User: Which surface of the target does this binder cover? The target is a ribbon-helix-helix domain-containing protein from Sphingomonadales, and the design is a 75-residue minibinder.

Target: MPPAYRPPVKRSVTIAGHPTSISLEPMFWDALEAEAARQALPVNALVARIDVERMEADDPPNLTSAIRQWLWRSRPGQIAP

Starting design: SPERYRLSLPFVDDIIRRNGAEFQFSFTRPRTGNTLFLYTWTDRDDPDIAYYLYVVRGPDGRYLKALLYRYRRPQ

Folding the sequences together gives this model.
Amino acid sequence: MPPAYRPPVKRSVTIAGHPTSISLEPMFWDALEAEAARQALPVNALVARIDVERMEADDPPNLTSAIRQWLWRSRPGQIAP
Amino acid sequence: SPERYRLSLPFVDDIIRRNGAEFQFSFTRPRTGNTLFLYTWTDRDDPDIAYYLYVVRGPDGRYLKALLYRYRRPQ
């Protein structure tokens, strides 16, 4: 079975009143939207939370990387490193 | 790629004040009790340049970290 690899999709997300361009693969957009819906939040509110949370790290990753890591850790049964 | 600068903590209040930095929001992390703040402002001379200042304060309110990002707005 061939794997379903898809390129990133660029979307504009407003963070703190400013448009921010984010490129994520559709699987990550779908997961982000699902998690925002589960928390009864707009997607941009969840992204804004992740944006500031990453700044606690010693060497903060860029926002796109932080979103993917956050989504990975938020899956049921995942053990955070 | 945005330019990133780690600020000296004693100067954070002055930088916020001098640049007219606008508070946008904050989030307190339950596990650490740290509160993360975002401030933004536009460059005085170039309206296409934005600054994002991320500030981490501990549960006691002390500054722990301040990172300044300089972005050119997308056209």
């Amino acid at each position: 079975m061939p794997p379903a690899y898809r390129p990133p999709v660029k979307r504009s997300v407003t963070i703190a009143g400013h448009p921010t361009s984010i490129s994520l693969e559709p699987m990550f957009w779908d997961a982000l939207e699902a998690e925002a819906a589960r928390q009864a939040l707009p997607v941009n509110a969840l992204v804004a939370r992740i944006d500031v949370e990453r700044m606690e790290a010693d060497d903060p990753p860029n926002l796109t990387s932080a979103i993917r890591q956050w989504l990975w850790r938020s899956r049921p049964g995942q053990i955070a490193p | 790629s945005p330019e990133r600068y780690r600020l000296s903590l004693p100067f954070v209040d002055d930088i916020i004040r001098r640049n007219g930095a606008e508070f946008q929001f904050s989030f307190t992390r339950p596990r650490t009790g740290n509160t993360l703040f975002l401030y933004t402002w536009t460059d005085r001379d170039d309206p296409d340049i934005a600054y994002y200042l991320y500030v981490v304060r501990g549960p006691d309110g002390r500054y722990l970290k301040a990172l300044l990002y300089r972005y050119r707005r997308p056209q």

Expert: The binder lays its sheet over the target's helix from Ala48 to Glu56, reaching the following loop at Asp59 and Pro60 and a neighbouring stretch around Ala16 and His18. All structures and binding effects here are computed, not measured. Each trial edits the baseline, the best design so far, and only edits from an improving trial carry forward.

User: Does Arg4Lys/Gln24Leu/Leu67Ala favour or disfavour binding?

Expert: It is predicted to disfavour binding strongly. In the baseline, binder Arg4 forms a salt bridge with target Asp59, while Gln24 and Leu67 rest against the target's Ala16 and Pro60. The variant has no reliable placement, so its contacts are unknown. Alanine may be too short to reach Pro60, but no edit can be blamed individually.

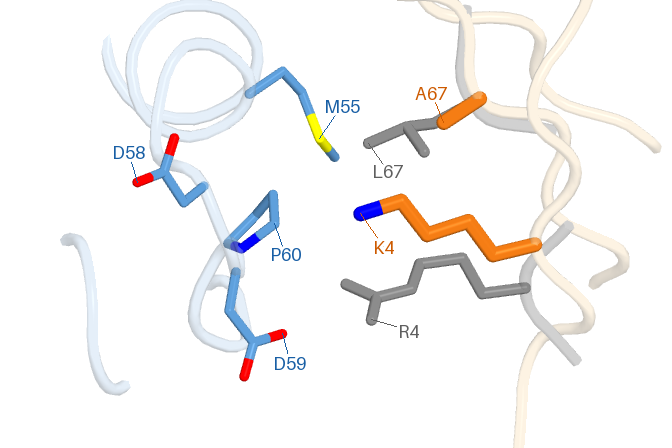
Arg4Lys and Leu67Ala overlaid on the baseline pose near target Asp59 and Pro60, with old side chains gray, new ones orange and target residues blue. Dashes in these pictures mark polar contacts in a single prediction; the text counts only contacts that most of the models share.

User: Would Leu36Arg/Tyr54Trp be a step backward or forward?

Expert: A long step backward in predicted binding. Binder Leu36 and Tyr54 both cover target Val52 and Met55, and Tyr54 hydrogen-bonds to target Asp51. No convincing complex emerges afterwards. Arginine probably puts charge on a greasy patch, while tryptophan adds bulk and lacks the hydroxyl.

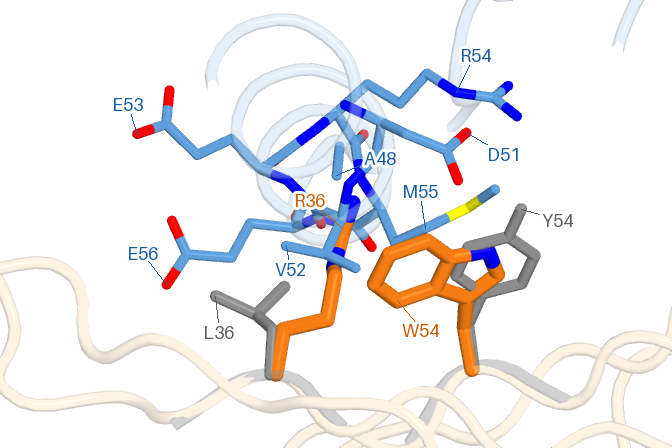
Leu36Arg and Tyr54Trp overlaid on the baseline pose near target Asp51, Val52 and Met55.

User: Characterise the effect of Phe27Ser/Arg29Lys/Tyr52Ala.

Expert: Very unfavourable: modelled binding suffers badly. Binder Phe27 lies against target Arg49, Arg29 pairs with target Glu56, and Tyr52 covers target His18. Where the variant sits is uncertain. Lysine keeps the charge, so losing the aromatic rings seems the likelier cause.

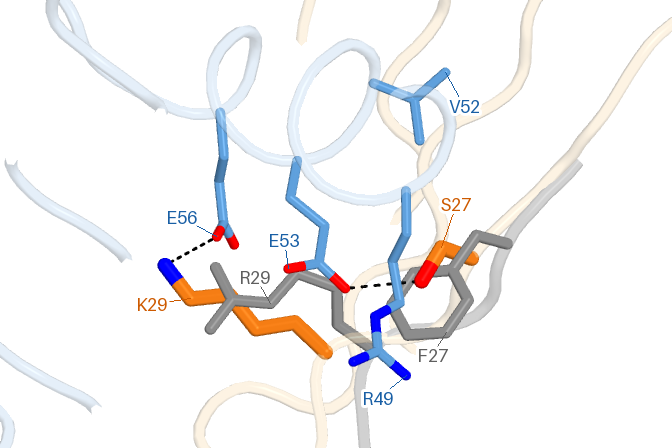
Phe27Ser and Arg29Lys beside target Arg49, Glu53 and Glu56.

User: In what direction, if any, would Phe25Ile/Lys65Leu move binding?

Expert: Sharply downward, by prediction. Binder Phe25 sits on target Ala48 and Val52, and Lys65 hydrogen-bonds to the target backbone at Met55, Glu56 and Ala57. The variant finds no dependable fit. An amine suits the exposed carbonyls at a helix end, which leucine's side chain cannot satisfy, though the missing ring may matter too.

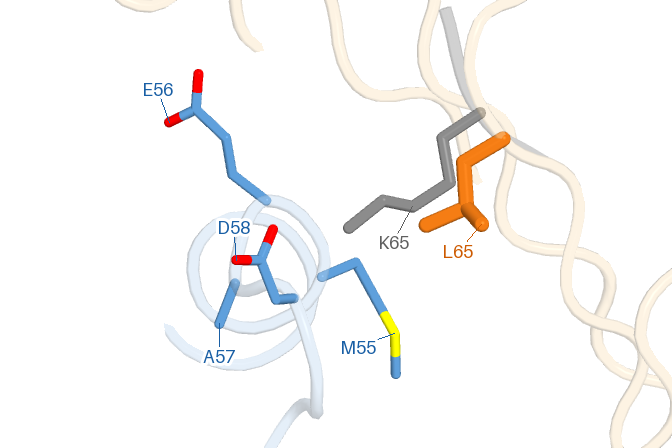
Lys65Leu beside target Met55, Glu56 and Ala57.

User: Say what Gln24Trp/Phe25Met/Asn34His does to the interaction.

Expert: It loosens the predicted interaction. Binder Trp24 keeps target Ala16 and adds Ala48, while Met25 keeps the old ring's partners and adds target Arg49. Binder His34 still hydrogen-bonds to target Glu56 but no longer packs against it, and Thr32 loses its bond to that glutamate. These losses may outweigh the gains, which include a bond from binder Tyr52 to the backbone of target Ile15.

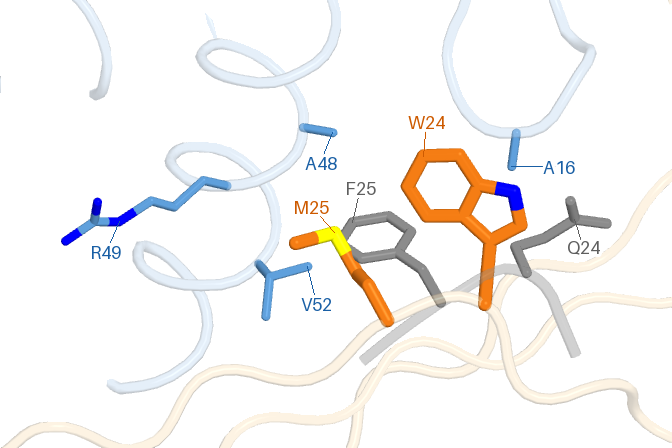
Gln24Trp and Phe25Met beside target Ala16, Ala48, Arg49 and Val52.

User: Does Arg29Ser/Phe37Leu/Tyr71Phe favour or disfavour binding?

Expert: It favours predicted binding and becomes the baseline. Binder Arg29 lies along target Glu53 and pairs with Glu56, whereas Ser29 only grazes Glu56. Binder Arg31 takes over the salt bridge and Leu36 picks up Glu53, so the smaller residue may make room for a better arrangement. Binder positions 37 and 71 make no lasting contact before or after, but could contribute indirectly.

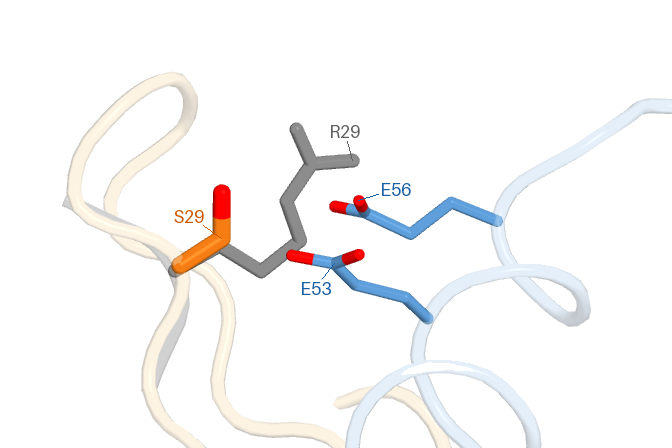
Arg29Ser beside target Glu53 and Glu56.

User: Would Gln24Arg/Leu36Phe/Tyr54Phe be a step backward or forward?

Expert: Backward, with far weaker binding expected. Binder Gln24 meets target Ala16, Leu36 nestles among target Val52, Glu53 and Glu56, and Tyr54 bonds to target Asp51. The variant cannot be placed with confidence. Phe54 lacks the hydroxyl for that bond, and Phe36 may crowd the helix.

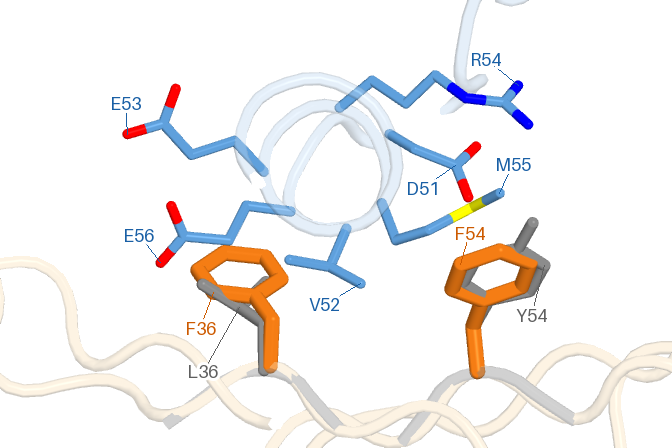
Leu36Phe and Tyr54Phe overlaid on the baseline pose near target Asp51, Val52 and Glu56.

User: Characterise the effect of Gln24Trp/Phe71Gln/Arg73Tyr.

Expert: Unfavourable: computed binding suffers. Binder Trp24 extends the contact with target Ala16 to Gly17, and position 71 still has no steady partner. Binder Tyr73 leans on target His18, where Arg73 offers a hydrogen bond. That exchange may be costly, and again a design with tryptophan at 24 touches more there without benefiting overall.

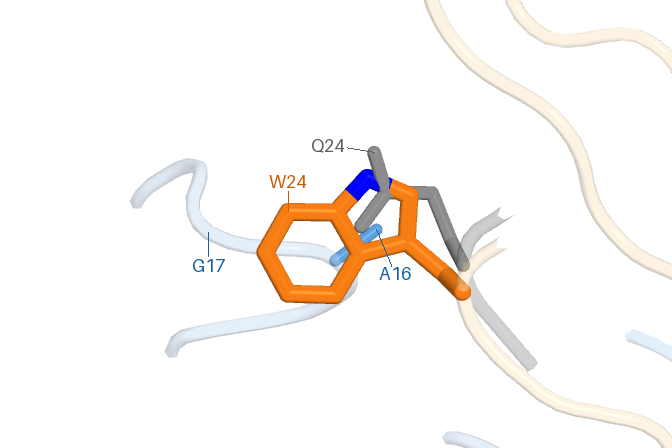
Gln24Trp beside target Ala16 and Gly17.

User: Which way, if any, would Arg4Leu/Leu67Tyr move binding?

Expert: Upward, by prediction, so both edits join the baseline. Binder position 4 trades its salt bridge with target Asp59 for packing against Met55 and Pro60. Binder Tyr67 keeps target Pro60 and adds Met55, which binder Val56 now touches and Tyr69 releases. Binder Tyr52 also gains a bond to the backbone of target Ile15. Enclosing the nonpolar methionine and proline plausibly repays the lost charge pair.

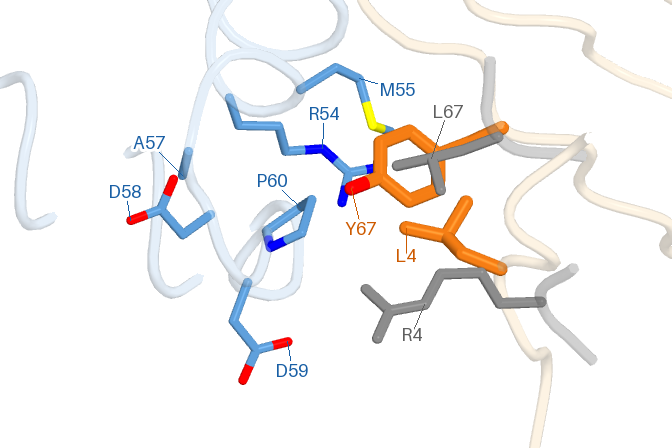
Arg4Leu and Leu67Tyr beside target Met55, Asp59 and Pro60.

User: What does Leu4Ile/Phe27Glu do to the interaction?

Expert: It greatly loosens the modelled interaction. Binder Leu4 covers target Met55 and Pro60, and Phe27 spans target Arg49 and Glu53. No trustworthy arrangement remains. Glutamate could in principle pair with Arg49, but it sacrifices the ring and may repel Glu53. Isoleucine's share is unclear.

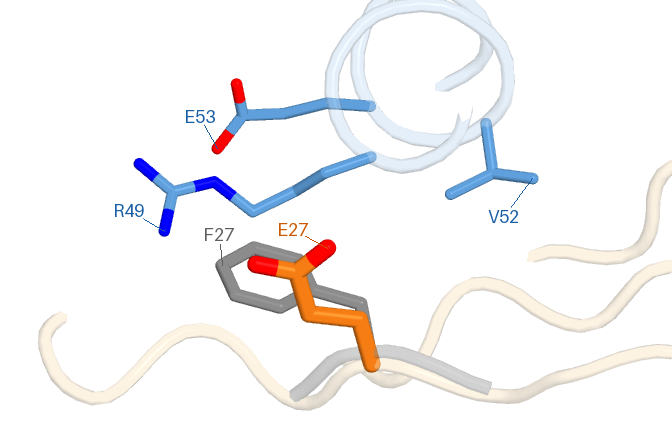
Phe27Glu overlaid on the baseline pose near target Arg49 and Glu53.

User: Comment on whether Tyr52Lys/Tyr54Leu/Lys65Tyr favours or disfavours binding.

Expert: It heavily disfavours predicted binding. Binder Tyr52, Tyr54 and Lys65 hydrogen-bond to the target's Ile15 backbone, Asp51 and helix end, respectively, and each also supplies packing. The variant's position is unresolved, probably because these anchors are disturbed together.

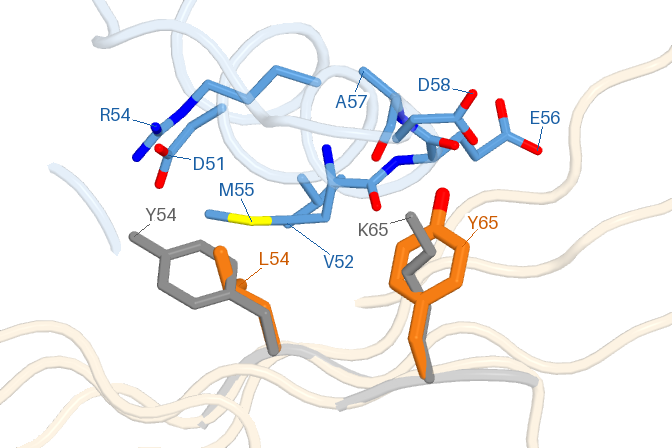
Tyr54Leu and Lys65Tyr overlaid on the baseline pose near target Asp51, Met55 and Glu56.

User: Would Leu4Lys/Val56Ile/Arg73Glu be a step backward or forward?

Expert: A large step backward in computed binding. Binder Lys4 loses leucine's hold on target Met55 and only brushes Asp59 and Pro60. Binder Ile56 retains target Met55, which Tyr69 regains. Binder Glu73 keeps the hydrogen bond to target His18 and packs there too, while Phe71 loses the His18 contact it has in this baseline. Poorer nonpolar cover at position 4 is one plausible cause.

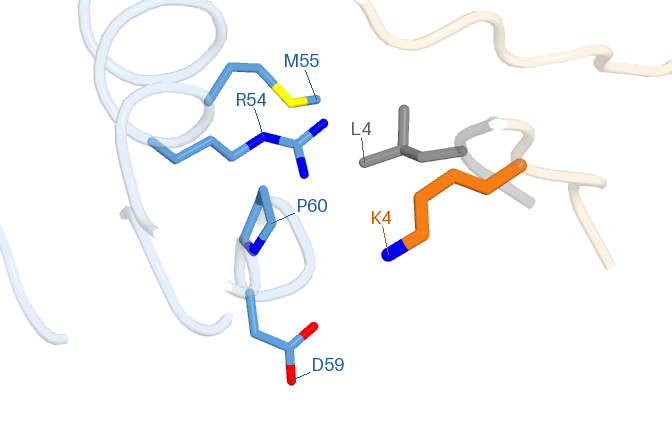
Leu4Lys beside target Met55, Asp59 and Pro60.

User: Characterise the effect of Phe25His/Phe27Leu/Tyr67Glu.

Expert: Strongly unfavourable for predicted binding. Binder Phe25 and Phe27 cover the target helix at Ala48, Arg49, Val52 and Glu53, and Tyr67 covers target Met55 and Pro60. The variant has no well-defined docking site. Smaller or more polar side chains likely match these surfaces poorly.

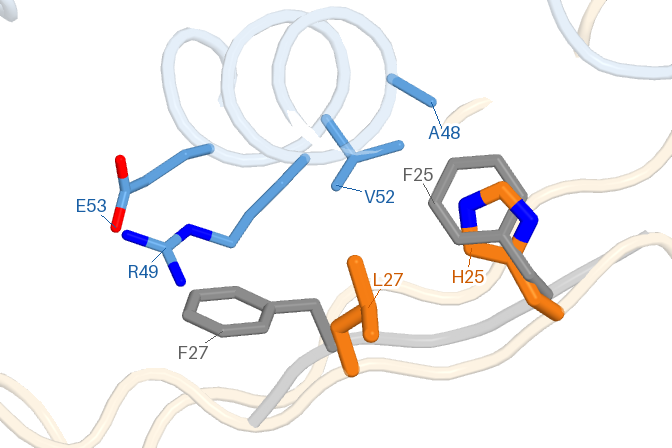
Phe25His and Phe27Leu overlaid on the baseline pose near target Ala48, Arg49, Val52 and Glu53.

User: In what direction, if any, would Leu4Ala/Phe27Tyr/Phe71Ile move binding?

Expert: Downward, as modelled. Binder Ala4 gives up target Met55 and Pro60, Tyr27 keeps target Arg49 but drops Glu53, and Ile71 lets go of target His18. Binder Tyr52 also loses its backbone bond. Binder Phe25 and Tyr69 pick up target Arg49 and Met55, apparently too little to offset the thinner packing.

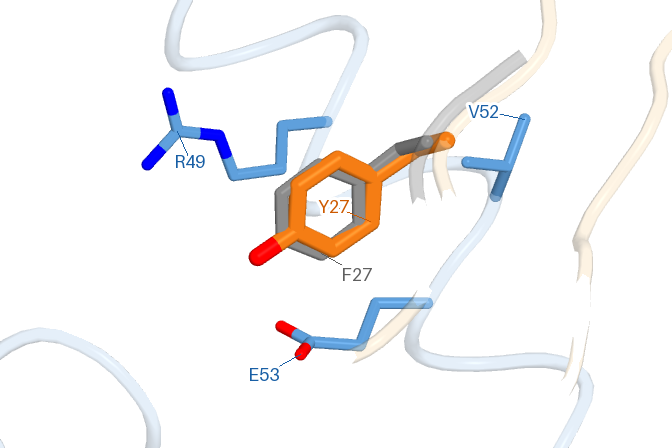
Phe27Tyr beside target Arg49, Val52 and Glu53.

User: Say what Arg31Met/Leu36Val does to the interaction.

Expert: It is expected to loosen it. Binder Met31 loses the salt bridge to target Glu56 and finds no steady replacement. Binder Val36 keeps target Val52 and Glu56, but packing shifts around it: binder Tyr54 leaves Val52 as Leu38 arrives, and Phe27 leaves target Arg49. The missing charge and the shorter side chain could both contribute.

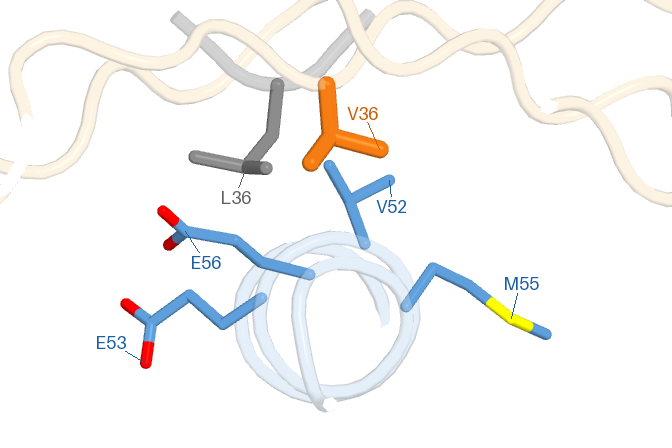
Leu36Val beside target Val52 and Glu56.

User: Does Tyr5Arg/Leu9Pro/Trp41Phe favour or disfavour binding?

Expert: It favours computed binding and becomes the baseline. These binder positions lie in the first strand, the helix and the third strand, and none touches the target steadily before or after. Elsewhere, binder Arg73 loses its hydrogen bond to target His18. The contacts do not explain the gain, though an effect on the binder's own shape is possible.

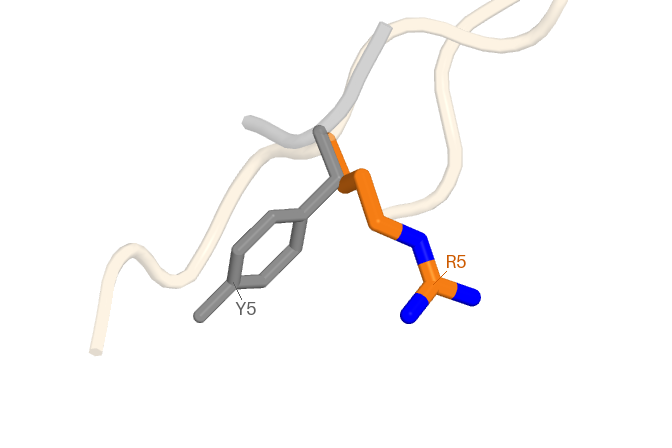
Tyr5Arg, with no target residue near enough to draw.

User: Would Phe27Tyr/Leu36Asn/Tyr54Phe be a step backward or forward?

Expert: Backward: predicted binding worsens greatly. Binder Phe27 spans target Arg49 and Glu53, Leu36 and Tyr54 share target Val52, and Tyr54 bonds to target Asp51. No clear bound structure results. Polar asparagine likely suits Val52 poorly, and Phe54 again lacks the bonding hydroxyl.

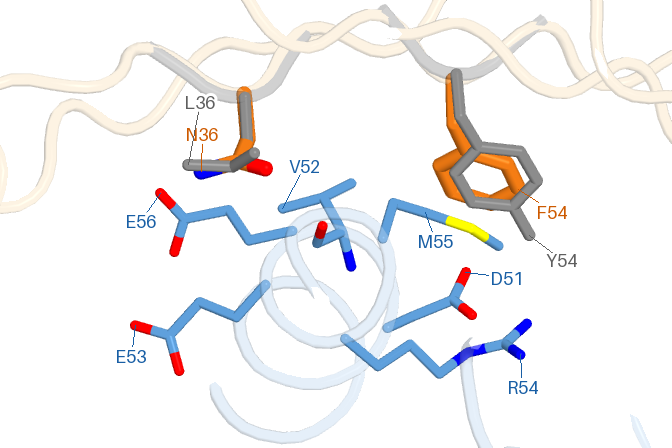
Leu36Asn and Tyr54Phe overlaid on the baseline pose near target Asp51, Val52 and Glu56.

User: Characterise the effect of Phe27Met/Thr32Val/Lys65Leu.

Expert: Very unfavourable for modelled binding. Binder Thr32 hydrogen-bonds to target Glu56, Lys65 to the target's helix end, and Phe27 rests across target Arg49 and Glu53. The variant's placement is too uncertain to assign contacts. Valine and leucine cannot make those side-chain bonds, which may compound the loss of the ring.

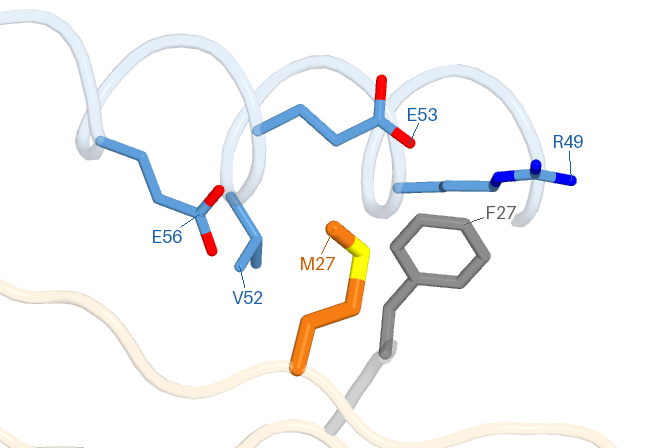
Phe27Met beside target Arg49, Val52 and Glu53.

User: Which design is best overall, and what does this target want from a binder?

Expert: The best carries Arg4Leu/Tyr5Arg/Leu9Pro/Arg29Ser/Phe37Leu/Trp41Phe/Leu67Tyr/Tyr71Phe. It is predicted to bind far better than the start, with a confidently modelled interface.

Final design: SPELRRLSPPFVDDIIRRNGAEFQFSFTSPRTGNTLLLYTFTDRDDPDIAYYLYVVRGPDGRYLKAYLYRFRRPQ

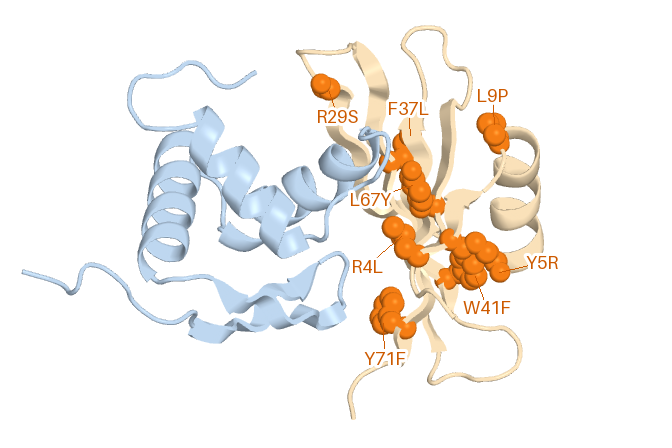
The final complex, with the target pale blue, the binder pale orange and side chains that differ from the start as orange spheres.

The predictions favour nonpolar cover along the target helix: phenylalanines at binder positions 25 and 27 over target Ala48, Arg49, Val52 and Glu53, and leucine at 36 against Val52. Binder Leu4, Val56 and Tyr67 surround target Met55, with the tyrosine also reaching Pro60.

They also favour well-placed polar partners. Binder Tyr54 bonds to target Asp51, and Lys65 to the backbone at the helix end. Binder Arg31, Thr32 and Asn34 converge on target Glu56, beside a small serine at 29. Binder Tyr52 bonds to the backbone of target Ile15 and, with Phe71, covers target His18.

They disfavour designs that put charge on the nonpolar patches, strip the central aromatic rings, replace binder Leu36 or remove those hydrogen-bond donors. Because every trial combines edits, these preferences for individual positions remain inferences.